The target is the PINc domain of the endoribonuclease Nob1 from Pyrococcus abyssi.

Target sequence: LKLVLDSSVFIQGLDIEGYTTPKVVDEVKDRESRILLESLISSGKVKVVEPSKEALRAVKNAALKTGEIEELSEADLEVLALAYELKAEVFSDDYNVQN

Starting binder sequence: SLAAAERFARREAERYKARYGGELKGVDVIPMPSDDGRPAYMVFLRFAFPIDADGYRTTYVVVLFIQEIGPDEFEVFSPKVVASKAKVPESERQ

This is the structural model for those sequences.
Amino acid sequence: LKLVLDSSVFIQGLDIEGYTTPKVVDEVKDRESRILLESLISSGKVKVVEPSKEALRAVKNAALKTGEIEELSEADLEVLALAYELKAEVFSDDYNVQN
Amino acid sequence: SLAAAERFARREAERYKARYGGELKGVDVIPMPSDDGRPAYMVFLRFAFPIDADGYRTTYVVVLFIQEIGPDEFEVFSPKVVASKAKVPESERQ
């Protein structure tokens, strides 16, 4: 089973094996989160993979049709595109919704 | 079919409402390219909470990919939830 990890995984300090995208890597700025991310990449536990242009375009087009393009960051779009391409689960912990 | 996907999406919306709360504000089901011949869709489920005492509204969108695996039957993958909180100007209340 493949997992695609968004930035919230690393920002919350979660040590999870999986894939992520270049824009997620760019989005992680906090020193402690950055240290974790770089450690997971260097150990091979996290692999950085760019989604195909075709998958990214399909996801962006769908988001445009629904008006959701402004609510989704470029990293969000990459994560969704990669997950669709790989038939993978997205591992995301969005604590803001959970309140 | 698109109609079946929309029915499935609304059933999924009830599950997310039970989990996170809020009021369902919209369901969008967009056909996606499929490389294995099974119809695939990207689903957007939008939820909003009541405007709070300070004038802020919390919203979230659930994004899913679904693929038809039989009559009225779907495989779900890649769920992602994106939330935001924004101040609502009084001029935008309807």

All structures and changes in binding described here are computed predictions, and none has been checked by measurement.

## Trial 1: F77Y

Benchmarked against the starting design, the first incumbent, the F77Y variant ranks about equally for predicted binding. F77, on binder strand 4, rests against target Y84 and K87, whereas the tyrosine only grazes K87 and A88. Target K87 gains a salt bridge from binder D35 and loses a hydrogen bond from binder Q67, so the changes may offset one another. The mutation is not kept.

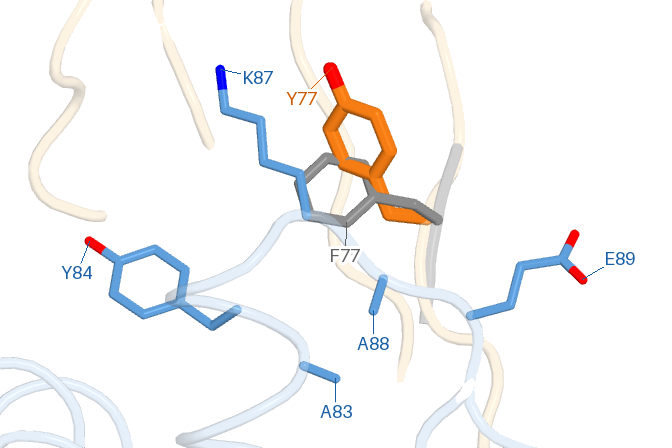
F77Y near target Y84, K87 and A88, with the old side chain in gray, the new one in orange and target residues in blue. Throughout, dashed lines are the polar contacts of just the one model drawn; the description keeps to bonds found in a majority of the models.

## Trial 2: D28E+F65R+F77R

Should D28E+F65R+F77R be made, recognition of the target is predicted to deteriorate sharply. F65, on binder strand 3, covers a hydrophobic patch of target V59, L80 and Y84, but in the shifted pose the arginine meets target V90 instead. Binder E28 and R77 form salt bridges with target K65 and E89, respectively. These apparently cannot replace the lost aromatic packing, although no single mutation can be blamed. The incumbent stands.

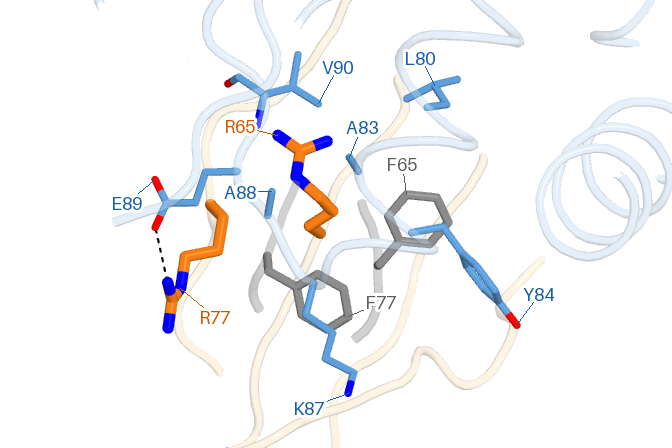
F65R and F77R with target L80, Y84, K87, E89 and V90.

## Trial 3: F65L

F65L, applied to the incumbent, yields a binder of roughly equivalent predicted affinity. Leucine retains the contacts with target L80 and Y84 but no longer reaches V59. A smaller hydrophobic side chain thus seems adequate here, with no strict need for a ring. The incumbent is unchanged.

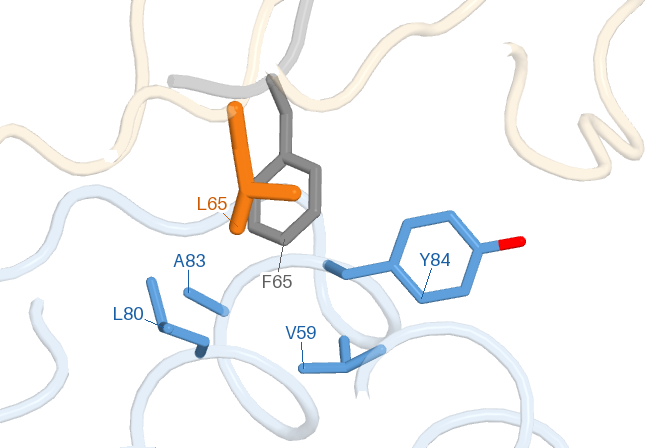
F65L with target V59, L80, A83 and Y84.

## Trial 4: I30L+F65R+V82A

In this binder, I30L+F65R+V82A greatly reduces predicted binding. The pose shifts, moving binder residue 30, on strand 1, from target A62, K65 and T66 to A58, V59, A62 and Y84. Binder R65 leaves the hydrophobic patch to pair with target E89, and residue 82, on strand 4, trades target L72 for E71. Disrupted nonpolar packing across the sheet is a plausible cause, and the set is discarded.

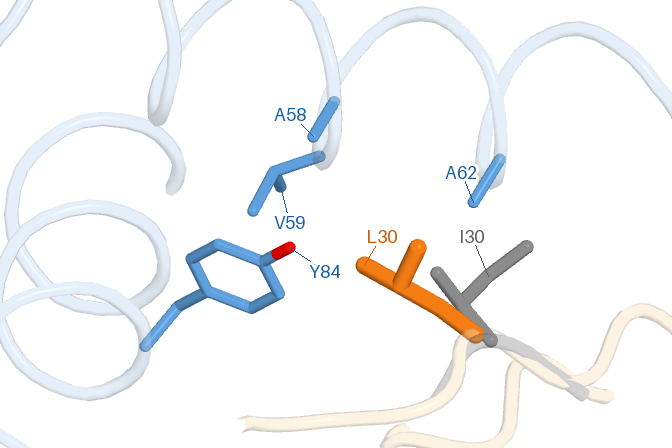
I30L with target A58, V59, A62 and Y84, the old binder superimposed on the new pose.

## Trial 5: F65R

The F65R mutant looks like a step backward in predicted binding. The arginine lies along target Y84 and K87, giving up the phenylalanine's contacts with V59 and L80. Since leucine is tolerated, the likely problem is a charged group on a largely nonpolar surface beside a target lysine. This mutation may also contribute to the larger losses in trials 2 and 4, and it is not kept.

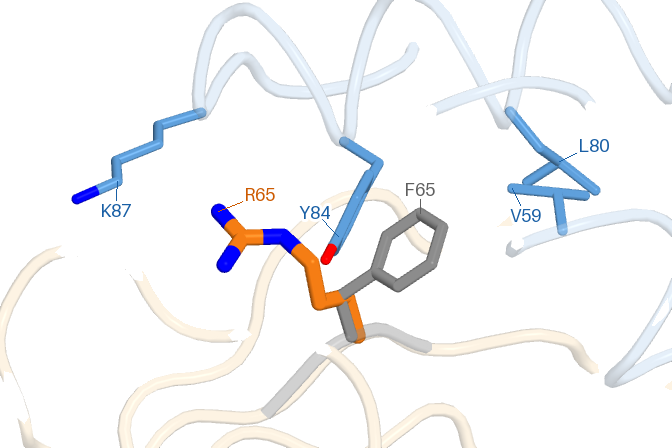
F65R with target V59, L80, Y84 and K87.

## Trial 6: A40Q+E73T+F77Y

For A40Q+E73T+F77Y, the predicted binding outlook is slightly positive. A40, on binder strand 2, scarcely reaches target Y84, while the longer glutamine lies against it and hydrogen-bonds to target K87. On strand 4, binder residue 73 has no stable target contact in either form, and Y77 keeps target K87 but loses Y84. F77Y alone is neutral, which makes Q40 a plausible but unisolated source of the gain. All three mutations enter the new incumbent.

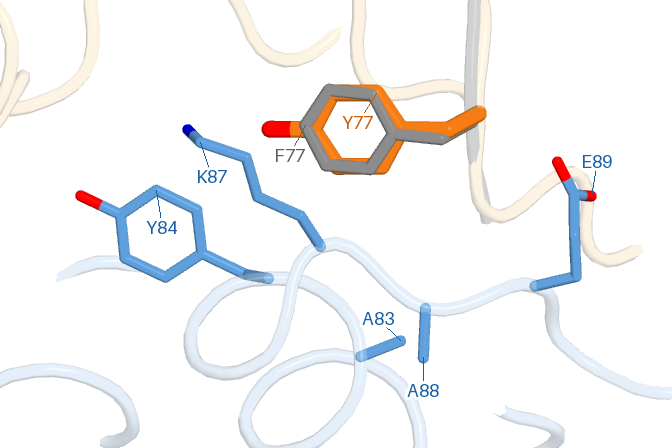
F77Y with target A83, Y84, K87, A88 and E89.

## Trial 7: D28Q

Compared with the new incumbent, the D28Q variant ranks about the same for predicted binding. Both side chains, on binder strand 1, touch target T66, and glutamine adds a hydrogen bond to its backbone. A salt bridge appears between binder R46 and target E71, while another disappears between binder R19 and target D94. The exchange seems to balance, and D28 stays.

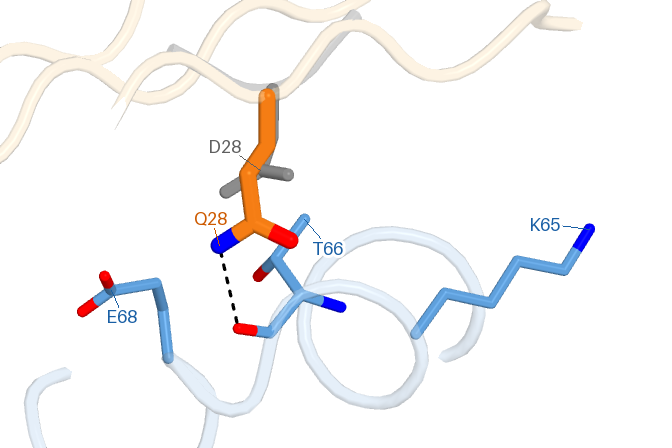
D28Q with target K65, T66 and E68.

## Trial 8: I51P+F65L+Q67R

Should I51P+F65L+Q67R be made, recognition is expected to continue essentially unaltered. Binder loop residue 51 has no lasting target contact before or after, and residue 67, on strand 3, only brushes target K87 as either glutamine or arginine. Binder L65 again holds target L80 and Y84. Two peripheral changes and a conservative one plausibly amount to little, and none is adopted.

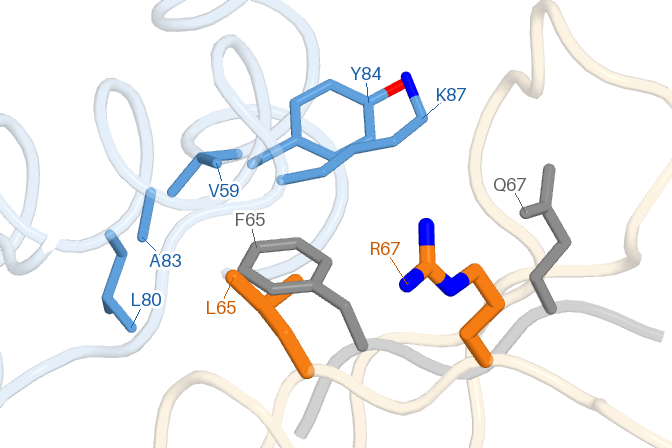
F65L and Q67R with target V59, L80, Y84 and K87.

## Trial 9: M32I

M32I yields a binder predicted to be on a par with the incumbent. In a binder loop, methionine spans target A58, V59 and Y84, whereas the shorter, branched isoleucine reaches A58 and Y84. The remaining hydrophobic contact appears sufficient but offers no advantage, so M32 is retained.

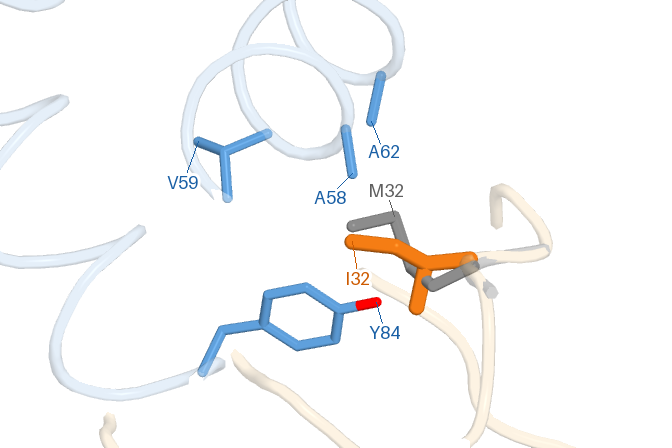
M32I with target A58, V59, A62 and Y84.

## Trial 10: D28Q+F65L+Q67R

In this binder, D28Q+F65L+Q67R does not appreciably alter predicted binding. Binder Q28 hydrogen-bonds to the backbone of target T66, L65 sits against target L80, A83 and Y84, and R67 has no persistent partner. Elsewhere, binder Q40 loses target Y84, and binder S78 loses its hydrogen bond to the target A88 backbone. Gains and losses may cancel, and the incumbent remains.

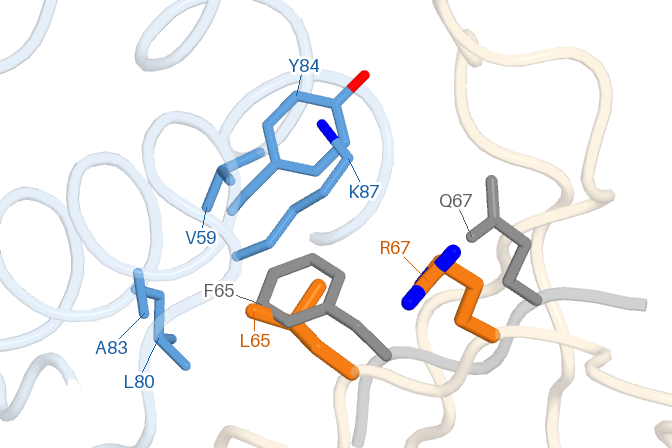
F65L and Q67R with target L80, A83, Y84 and K87.

## Trial 11: Y20M+D28S+F44L

The Y20M+D28S+F44L mutant looks like a setback for modelled binding. F44, on binder strand 2, lies across target A62, A63, T66 and E68, and leucine loses both alanines. On binder helix 1, Y20 hydrogen-bonds to target D94 and touches V97, whereas methionine meets target Y95 instead. Binder S28 keeps target T66. Removing either ring could explain the decline, and the set is dropped.

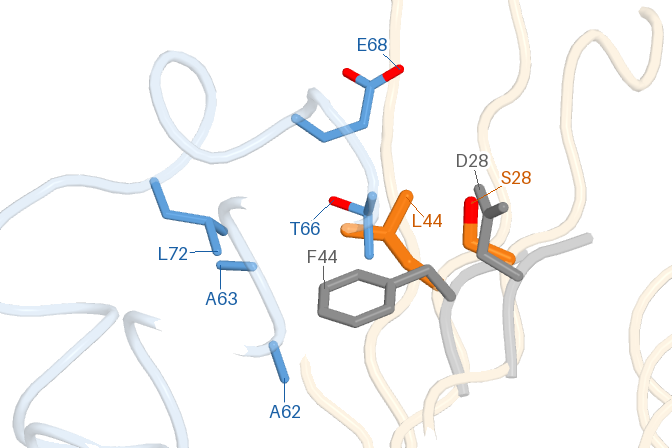
F44L and D28S with target A62, A63, T66 and E68.

## Trial 12: D35K+R46F+S84N

The computed binding outlook for D35K+R46F+S84N is neutral. On binder strand 2, R46F exchanges a salt bridge with target E68 for ring contact with T66 and E68. The loop mutation D35K removes a salt bridge to target K87, but neighboring binder D36 takes it over. Binder residue 84, on strand 4, still only skims target E71. Both original charge pairs appear replaceable, and the incumbent is kept.

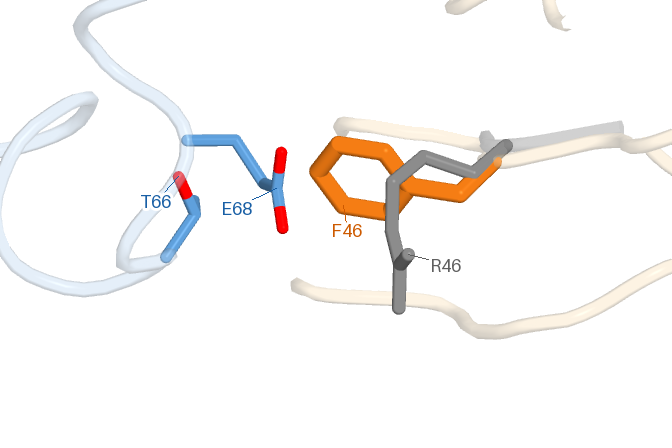
R46F with target T66 and E68.

## Trial 13: D35E+F44N+R46N

Benchmarked against the incumbent, the D35E+F44N+R46N variant ranks far lower for predicted binding. Binder N44 hydrogen-bonds to target T66 but abandons A62 and A63. Binder N46 replaces the salt bridge to target E68 with a hydrogen bond, and E35 loses target K87. Because positions 35 and 46 tolerate other changes in trial 12, loss of the F44 ring is the likeliest cause, though it is not tested alone. The mutations are discarded.

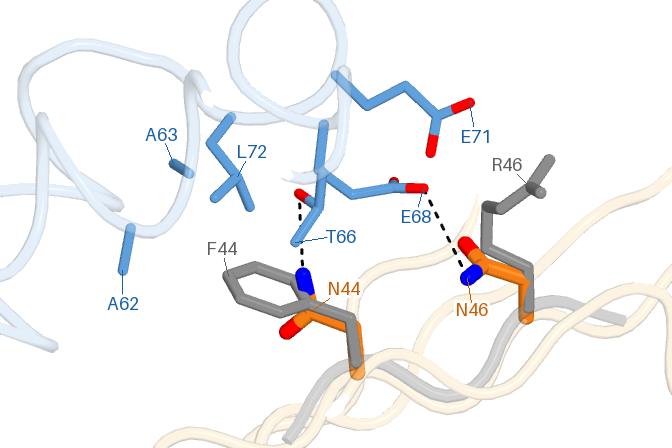
F44N and R46N with target A62, A63, T66, E68 and E71.

## Trial 14: D28Q+Q67R+P79Q

Should D28Q+Q67R+P79Q be made, recognition of the target is predicted to improve. Binder Q28 touches target K65 as well as T66, R67 makes no consistent contact, and Q79, on strand 4, grazes target V90 much as proline does. The pose shifts, bringing binder I30 and P33 against target Y84 and binder M32 against target K87.

Replacing proline restores a backbone amide and may let the strand settle differently. However, P79Q is never tested alone, and the direct contacts do not explain the gain. All three mutations are carried forward.

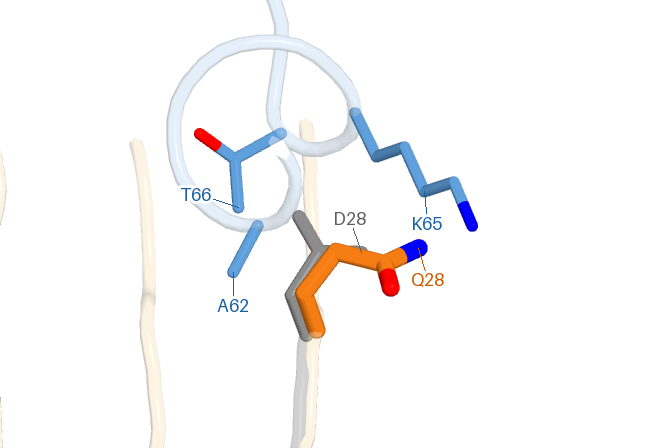
D28Q with target A62, K65 and T66, the old binder superimposed on the new pose.

## Trial 15: F65L

F65L, applied to this incumbent, yields a binder predicted to be tighter. Here the phenylalanine contacts target L80, A83 and V90, while leucine settles on A83 and Y84. The pose moves again, returning binder I30 to target K65 and T66 and letting binder Q28 hydrogen-bond to the T66 backbone.

The same mutation is neutral alone in trial 3 and belongs to neutral sets in trials 8 and 10. Its benefit therefore seems to depend on the surrounding sequence and pose. L65 joins the incumbent.

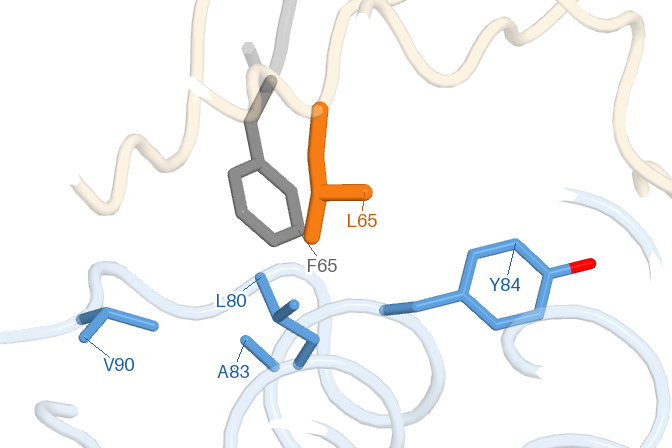
F65L with target L80, A83, Y84 and V90.

## Trial 16: F44Y

In this binder, F44Y reduces predicted binding severely. Tyrosine keeps target A63, T66 and E68 but loses A62. Binder R46 also loses its salt bridge to target E71, and binder V61 its contact with target E68. These changes are modest for so large a decline. The added hydroxyl may be hard to bury at a close-fitting site, consistent with the losses in sets containing leucine or asparagine here. F44 is retained.

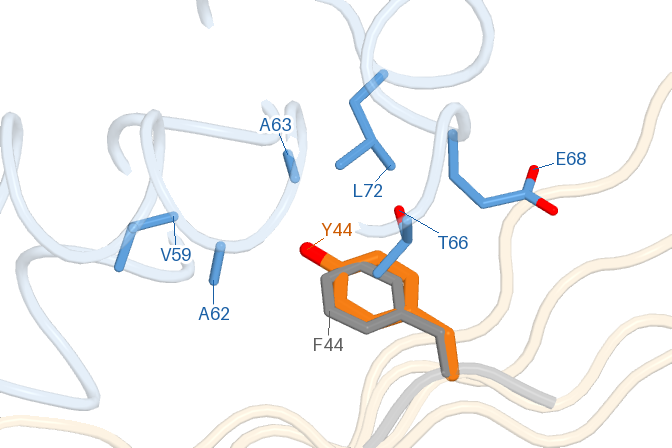
F44Y with target A62, A63, T66, E68 and L72.

## Final design

The best design is the incumbent from trial 15, carrying D28Q+A40Q+F65L+Q67R+E73T+F77Y+P79Q. It is predicted to bind far better than the start, and its interface is modelled with confidence.

Final binder sequence: SLAAAERFARREAERYKARYGGELKGVQVIPMPSDDGRPQYMVFLRFAFPIDADGYRTTYVVVLLIREIGPDTFEVYSQKVVASKAKVPESERQ

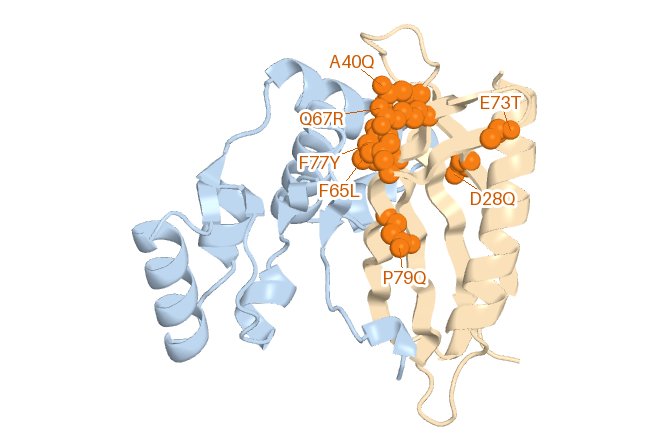
The final complex, with the target in pale blue, the binder in pale orange and side chains that differ from the start as orange spheres.

## What the target wants from a binder

The predictions favor a hydrophobic sheet face laid against the target helices bearing A58 to T66 and L80 to Y84. Binder position 44 is best as phenylalanine, covering target A62, A63, T66 and E68. Position 65 calls for a nonpolar side chain, with leucine preferred only in the final background. Binder I30, M32, M42 and V63 complete this face, and isoleucine is tolerated at 32.

Around it, the final model pairs binder K80 with target D6 and D76, and binder R46 with target E68 and E71. K80 is untested, while position 46 accepts phenylalanine in one combination. Binder Y20 and Y60 cover target V97, and binder V82 meets target L72. Glutamines at binder positions 28, 40 and 79 are favored only as parts of combinations.

The predictions disfavor arginine at 65, tyrosine at 44, and sets that make residue 44 smaller or polar. In these trials, new salt bridges and hydrogen bonds do not appear to make up for losing the central hydrophobic packing.